Scientist: An arginine sits amid the charged helices of this site, on a DUF2959 family protein from Verrucomicrobiota. The binder is an antibody Fv, numbered sequentially along each chain.

The target is: MKNTLLASLCVLALTGALPVRAQNSESLSIASDQADSMNKLDQLVGRAQKRLEYIMTNLNELTDGDDKNNSFDKFKDNLEDLQSIRDDIKDRVEKVRELQGRRIAAWTKEVSGMNDKEMRKLTNDQIDKAKADFDGLDKQMRDLGGDANDLTGLLLDLKKYFASSFSADSVNAAKERIEGAKKSAREMVSAADALRDTLYKNKKIVKGSATQ

The starting design is: VH: EVQLQESGPSLVKPSQTLSLTCSVTGDSVSSDSWSWIRKFPGNKLEYMGYINKRGNTYYHPSLKSRISITRDTSKNQYYLQLNSVTTEDTATYYCARDDLDYWGQGTSVTVSS VL: DIVLTQSPATLSVTPGDSVSLSCRASQSVSYNLHWYQQKSHESPRLLIKYADTLESGIPSRFSGSGSGTDFTLSINSVETEDFGMYFCQQSTSINLTFGGGTKLEIK

The predicted pose of the binder on its target:
Amino acid sequence: MKNTLLASLCVLALTGALPVRAQNSESLSIASDQADSMNKLDQLVGRAQKRLEYIMTNLNELTDGDDKNNSFDKFKDNLEDLQSIRDDIKDRVEKVRELQGRRIAAWTKEVSGMNDKEMRKLTNDQIDKAKADFDGLDKQMRDLGGDANDLTGLLLDLKKYFASSFSADSVNAAKERIEGAKKSAREMVSAADALRDTLYKNKKIVKGSATQ
Amino acid sequence: EVQLQESGPSLVKPSQTLSLTCSVTGDSVSSDSWSWIRKFPGNKLEYMGYINKRGNTYYHPSLKSRISITRDTSKNQYYLQLNSVTTEDTATYYCARDDLDYWGQGTSVTVSS
Amino acid sequence: DIVLTQSPATLSVTPGDSVSLSCRASQSVSYNLHWYQQKSHESPRLLIKYADTLESGIPSRFSGSGSGTDFTLSINSVETEDFGMYFCQQSTSINLTFGGGTKLEIK
Repeated sequence: MKNTLLASLCVLALTGALPVRAQNSESLSIASDQADSMNKLDQLVGRAQKRLEYIMTNLNELTDGDDKNNSFDKFKDNLEDLQSIRDDIKDRVEKVRELQGRRIAAWTKEVSGMNDKEMRKLTNDQIDKAKADFDGLDKQMRDLGGDANDLTGLLLDLKKYFASSFSADSVNAAKERIEGAKKSAREMVSAADALRDTLYKNKKIVKGSATQ
Repeated sequence: EVQLQESGPSLVKPSQTLSLTCSVTGDSVSSDSWSWIRKFPGNKLEYMGYINKRGNTYYHPSLKSRISITRDTSKNQYYLQLNSVTTEDTATYYCARDDLDYWGQGTSVTVSS
Repeated sequence: DIVLTQSPATLSVTPGDSVSLSCRASQSVSYNLHWYQQKSHESPRLLIKYADTLESGIPSRFSGSGSGTDFTLSINSVETEDFGMYFCQQSTSINLTFGGGTKLEIK
């Protein structure tokens, strides 16, 4: 009781110019930033999913549609947008990882200031759970990133192929590659849905775990 | 503390190119994404596009044929270039950080003969 | 583009009143809806991010709610410094859009 409150106030005072009576611990402040960063990542993944859906539509229109030049122009535009969104996703994943590391480090330092053995154990159990939850998210981010690299390579190859030789015959010749790209895009949209669900769960835990 | 400041001409003739500069302090232009937004007479806000951490851009489709966003990381600045302006481009132009959490003060641009 | 419709266009109130401003999206934006305040000759100021999260440094009398297509900004006990324009903004689409604004003015 006394030691837990004192440890929290001492941690805030030791971290610099913050008043002794600051509202939140350092770990809680970083957790708020992490939740915001997870919201941004969810938003970016949703934008990428929408572009993948447009790309699948463009590929369908290439094989089955009436205006193949228009469909290829849209494919190129949507692929360009997808690459910009992918850059943004990569940068946000790095930020989410950085905030996780900082949050755990601050939280571990706060625990080391506790004298009550049972409170230390309870808090260490919370820290261990937070690490485990993030490890699951991090694996999904790594796996999806690898799959995204593979799909983007295939889409860029299709773009190059059509840039050098665009006709109904060249589209027919690439039909298996187009169907493979669409299949991979559908799988990516489903994997992105799973990632977004994991982000939502982790964000809720980070924002309000103590109150629920 | 992140601060942004727009600079450029207040008057541009139709058919000319509007060129604006955003000077950033308290953050590196290469460490985030940066946007241009404009506010028309009548309080209509329009998002124009961004440049990301790697220098790649996104532009609103309605502007894509005549907009360019670039940067100079050594000066910690990024730029808006809008070609072939008309009186419809008269607005207050803002630079902002990607999350739109920090905005410049805005610069009023009139397109008139 | 996703259209955001704000209502009312103008809201005349006495300081101390509590008010709600509405923003309706033409399609779902999930929770990716943000609120800004803009006073005369100033730049926009972020108040609420992601529908319900108060930006650091914003007074607790401001709050946000909603998801999907229907969103509300609430001001509990309006103060004299709160008068000005209020905009909602969606970030679900990469083509960010803003509402037309609600003017909060003194009665």

Colleague: That is target R47, which meets VL CDR-L3, while VH CDR-H2 faces an acidic stretch from target D81 to D91. All structures and outcomes here are computed predictions, plausible but unmeasured.

Scientist: Call the best design so far the template. In the first trial, is binding worse or better with VL N32E and VL T92Y?

Colleague: Far worse, by prediction. VL N32 in CDR-L1 rests against target Q43, and VL T92 in CDR-L3 grazes target R47. With the added charge and bulk, no reliable pose emerges, and either replacement could be responsible.

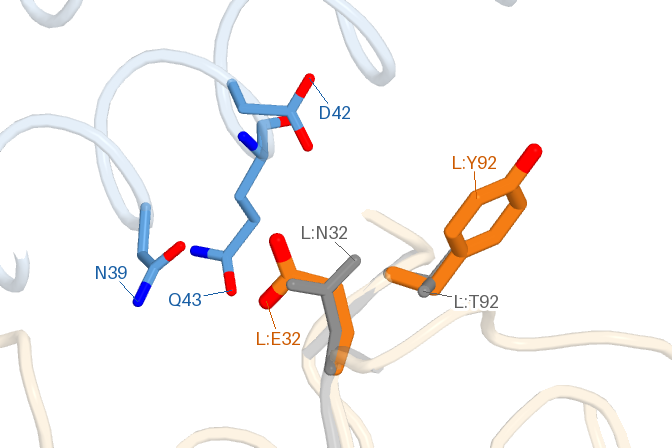
VL N32E and VL T92Y, with old side chains gray, new ones orange, and target N39, D42 and Q43 blue. Each close-up shows one of several predicted models, with close polar atoms joined by dashes; the text goes by what most predictions agree on, which may be fewer bonds.

Scientist: Consider VL S93E. Does it raise, lower or preserve binding?

Colleague: It raises predicted binding. The CDR-L3 serine only brushes target R47, whereas the longer, negative glutamate forms a salt bridge with target K50, which probably explains the gain. VL S93E joins the template.

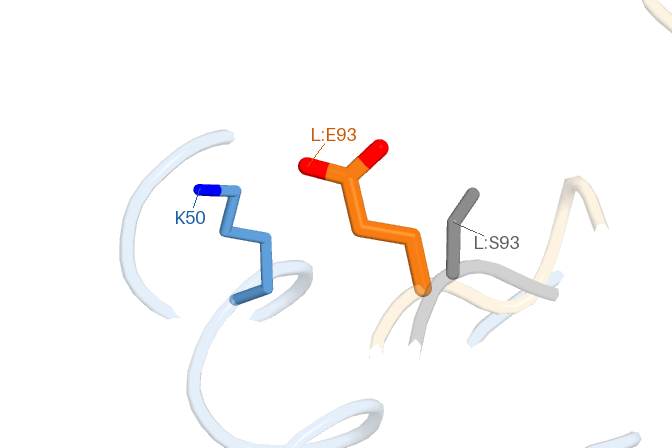
VL S93E with target K50.

Scientist: Is binding impaired by VL Y50Q?

Colleague: Yes, severely, in the model. This CDR-L2 tyrosine lies against target N39 and hydrogen-bonds to the backbone of target K40. Glutamine leaves the binder's placement uncertain, suggesting that a flexible amide cannot stand in for the broad ring.

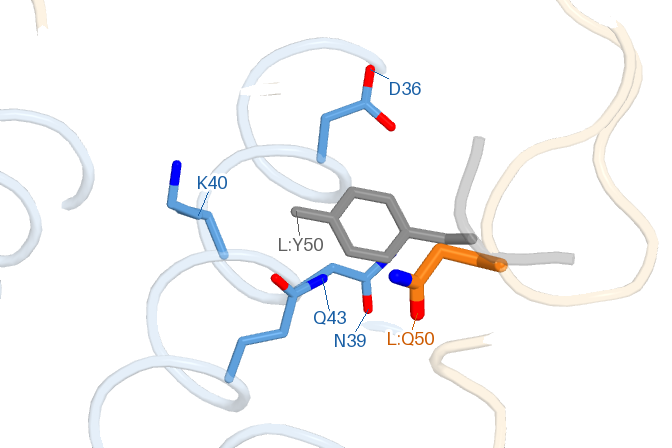
VL Y50Q with target D36, N39, K40 and Q43.

Scientist: Would you expect VL K49A to help the binder engage?

Colleague: No, I expect it to hinder engagement greatly. This framework lysine leans on target D36 and forms a salt bridge with it. Alanine has neither the reach nor the charge, a likely reason that no dependable complex appears.

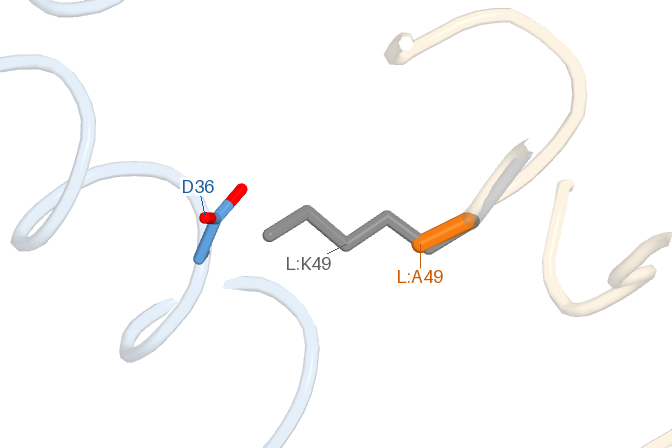
VL K49A with target D36.

Scientist: Is binding worse or better with VH Y50H?

Colleague: It is predicted to be much worse. This CDR-H2 tyrosine sits against target D88 and hydrogen-bonds to it. Histidine can also donate a hydrogen bond but may be too short here, though the variant's geometry is too uncertain to tell.

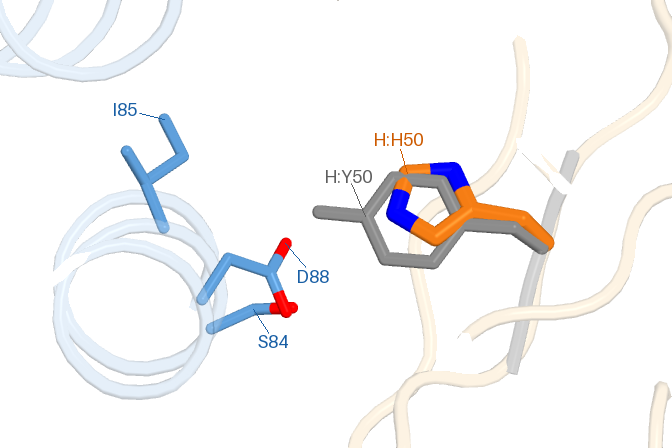
VH Y50H with target S84, I85 and D88.

Scientist: Take VH Y50F with VL K49E. Does the pair raise, lower or preserve binding?

Colleague: It sharply lowers modelled binding, leaving no trustworthy pose. Phenylalanine lacks the hydroxyl that bonds to target D88, and glutamate reverses the charge that pairs with target D36. Both could hurt, so this trial doesn't isolate the hydroxyl's value.

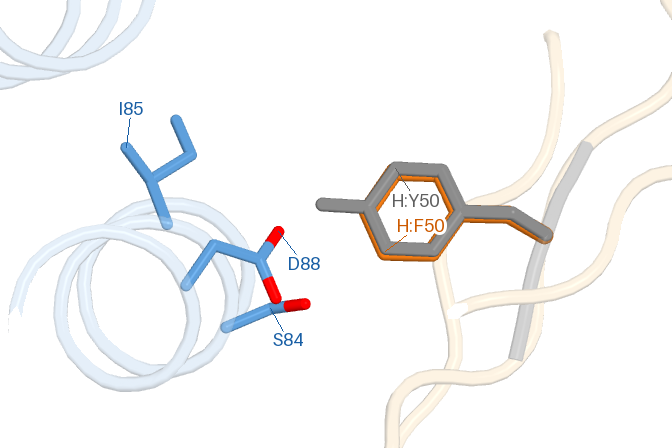
VH Y50F with target S84, I85 and D88.

Scientist: Is binding impaired by VH Y58W together with VL Y50Q?

Colleague: Yes, the predicted loss is large. VH Y58 in CDR-H2 lies against target D81, and VL Y50 against target N39, but the new contacts are unresolved. VL Y50Q is very damaging alone, so we learn little about the tryptophan.

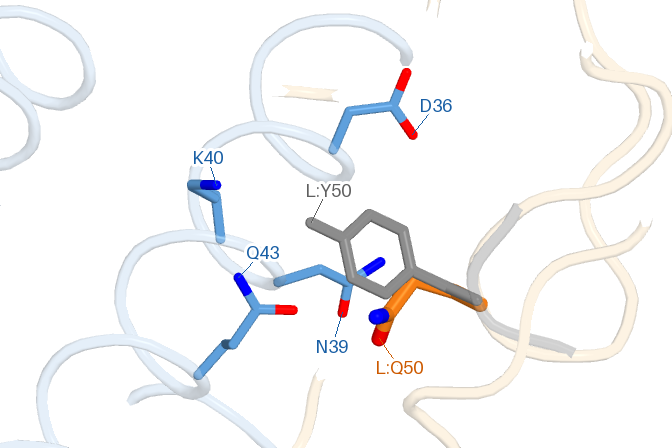
VL Y50Q with target D36, N39, K40 and Q43.

Scientist: Would you expect VH Y58T to help?

Colleague: No, predicted engagement seems about the same. The small threonine only skims target D81 and S84, giving up the ring's packing against D81. That packing apparently adds little. The template keeps its tyrosine.

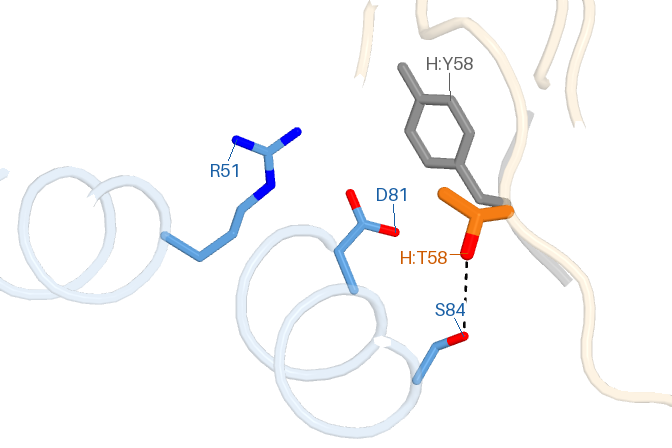
VH Y58T with target R51, D81 and S84.

Scientist: Is binding worse or better with VL S91N?

Colleague: Far worse, as computed. This CDR-L3 serine nestles against target Q43 and hydrogen-bonds to it, while its backbone bonds to target R47. Asparagine gives no convincing pose. It is polar too, but perhaps too large for so close a fit.

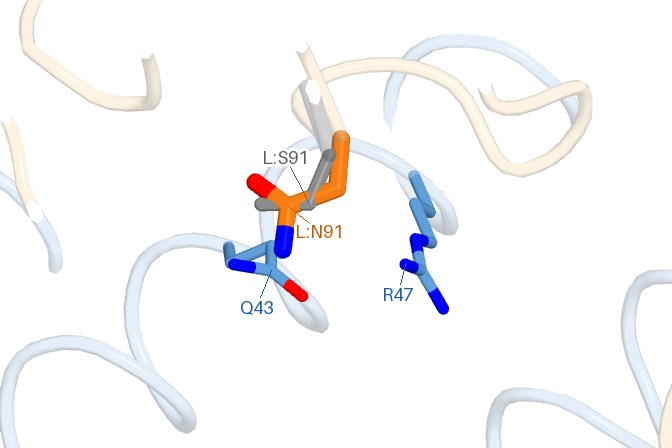
VL S91N with target Q43 and R47.

Scientist: Consider VL D52S plus VL I94D. Do they raise, lower or preserve binding?

Colleague: They lower predicted binding greatly, and the binder cannot be placed reliably. VL D52 in CDR-L2 forms a salt bridge with target K207, and VL I94 in CDR-L3 presses against target R47 and I85. Losing the bridge could hurt, as could putting a charge against a hydrophobic side chain.

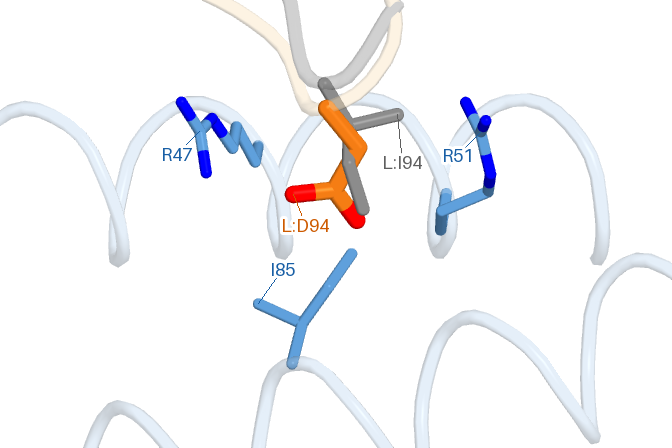
VL I94D with target R47, R51 and I85.

Scientist: Is binding impaired by VL T92L?

Colleague: Not at all; the model has it enhanced. Threonine hardly reaches target Q43 and R47, while leucine settles against target G46 and K50. Glycine leaves room on a helix and lysine has a hydrocarbon stem, which may suit leucine. Target K50 also trades its salt bridge with VL E93 for a hydrogen bond with VL Q27. The template takes on VL T92L.

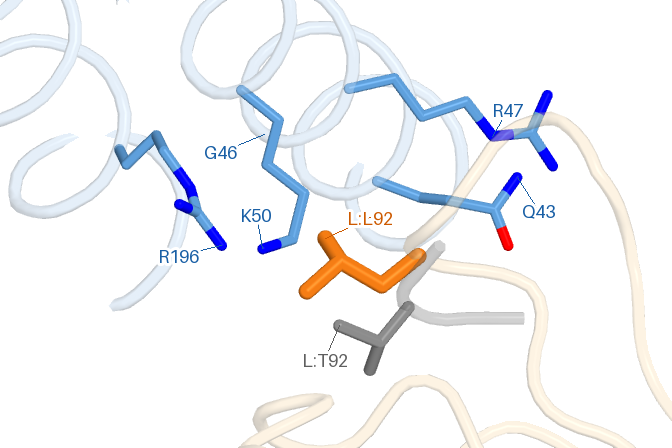
VL T92L with target Q43, G46, R47, K50 and R196.

Scientist: Would you expect VH Y50H to help on this template?

Colleague: No, it is again predicted to hinder engagement badly, with no clear pose. The template's tyrosine still hydrogen-bonds to target D88, and the improved CDR-L3 apparently cannot make up for replacing it.

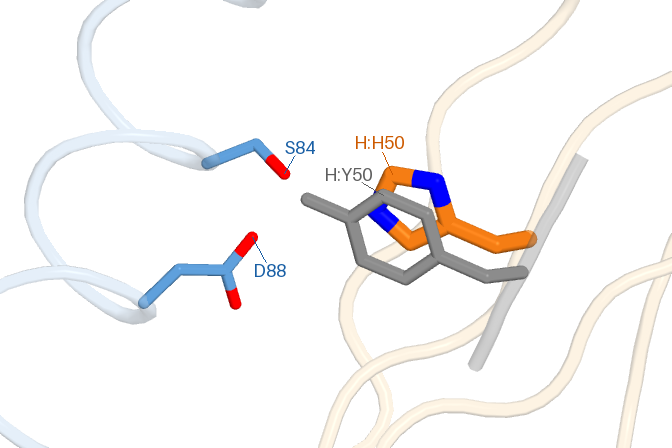
VH Y50H with target S84 and D88.

Scientist: Is binding worse or better with VL I94P?

Colleague: Much worse, according to the model, which finds no settled arrangement. Isoleucine covers target R47 and I85. Proline offers less reach and constrains the backbone, so lost packing or a reshaped loop could be the cause.

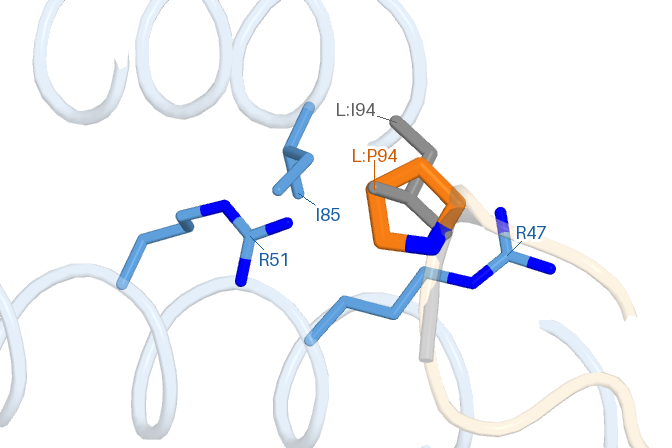
VL I94P with target R47, R51 and I85.

Scientist: Consider VL N32F. Does it raise, lower or preserve binding?

Colleague: It lowers computed binding steeply. Asparagine fits against target Q43, and a bulky nonpolar ring may crowd that polar spot. With no credible pose for the variant, that remains an inference.

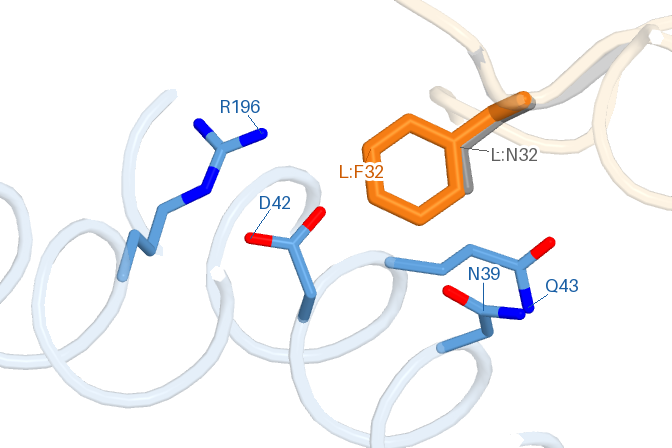
VL N32F with target N39, D42, Q43 and R196.

Scientist: Is binding impaired by VH Y50P with VH D99P?

Colleague: Yes, heavily, by prediction, and the complex is poorly defined. Proline can supply neither the tyrosine's hydrogen bond to target D88 nor the CDR-H3 aspartate's salt bridge to target K40. Either replacement might also distort the backbone, and their effects can't be separated.

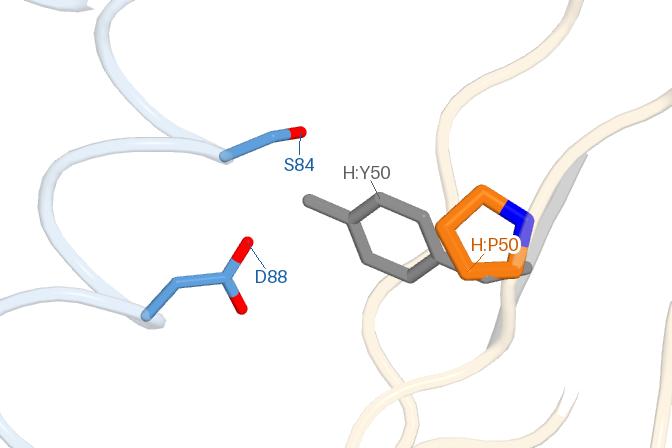
VH Y50P with target S84 and D88.

Scientist: Would you expect VH Y58R with VL Y50W to help the binder engage?

Colleague: Yes, I expect a large gain. At VH 58, arginine turns packing against target D81 into a salt bridge, despite the like charge of target R51 nearby. At VL 50, where tyrosine rests on target N39, the larger tryptophan spreads across target N39, K40 and Q43 and hydrogen-bonds to target D36.

Elsewhere, VH D99 gains packing against target K40, VH D98 loses its salt bridge to that lysine, and VH N56 loses its hydrogen bond to target D87. Both replacements enter the template, though neither can be credited alone.

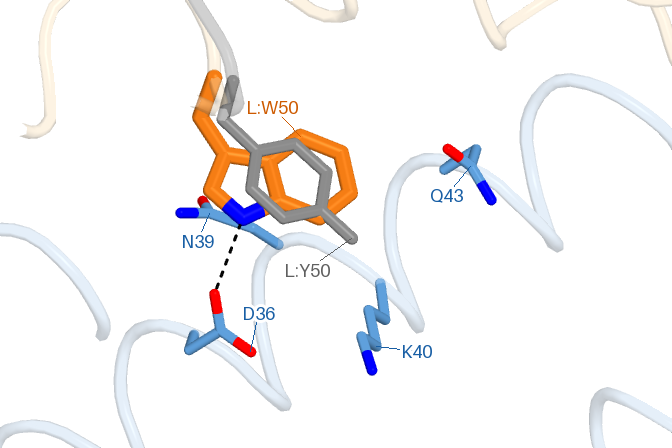
VL Y50W with target D36, N39, K40 and Q43.

Scientist: Which design is best overall?

Colleague: The one carrying VH Y58R, VL Y50W, VL T92L and VL S93E. It is predicted to bind far better than the start, with a confidently modelled interface.

Its sequence is: VH: EVQLQESGPSLVKPSQTLSLTCSVTGDSVSSDSWSWIRKFPGNKLEYMGYINKRGNTRYHPSLKSRISITRDTSKNQYYLQLNSVTTEDTATYYCARDDLDYWGQGTSVTVSS VL: DIVLTQSPATLSVTPGDSVSLSCRASQSVSYNLHWYQQKSHESPRLLIKWADTLESGIPSRFSGSGSGTDFTLSINSVETEDFGMYFCQQSLEINLTFGGGTKLEIK

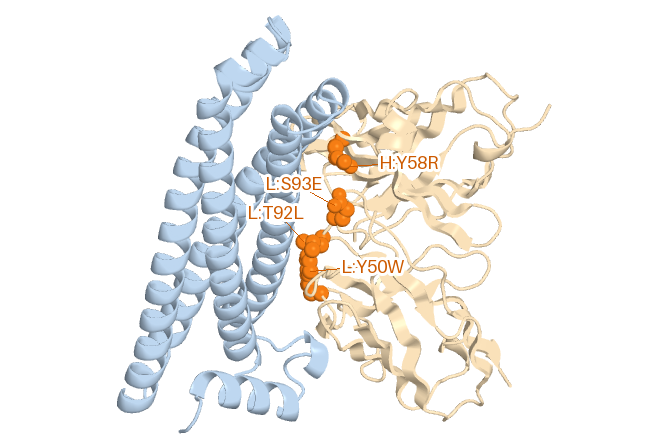
The whole final complex, with the target pale blue, the binder pale orange, and side chains that differ from the start as orange spheres.

Scientist: So what does this target want from a binder?

Colleague: Along the acidic stretch, the predictions favor positive charges and hydrogen-bond donors. VH Y50 bonds to target D88 and VH R58 pairs with target D81, although position 58 also tolerates threonine. VH R54 and VH K64 pair with target D91 and E80, but no trial tests them.

Around target D36 to Q43, they favor lysine at VL 49, a large aromatic that can donate a hydrogen bond at VL 50, and compact polar residues at VL 32 and VL 91, with VH D99 answering target K40. Around target R47, they favor aliphatic side chains at VL 92 and VL 94, plus glutamate at VL 93, which ends up paired with target R51.

They argue against histidine at VH 50, glutamine at VL 50, losing the lysine at VL 49, extra bulk at VL 32 or VL 91, and proline at VL 94.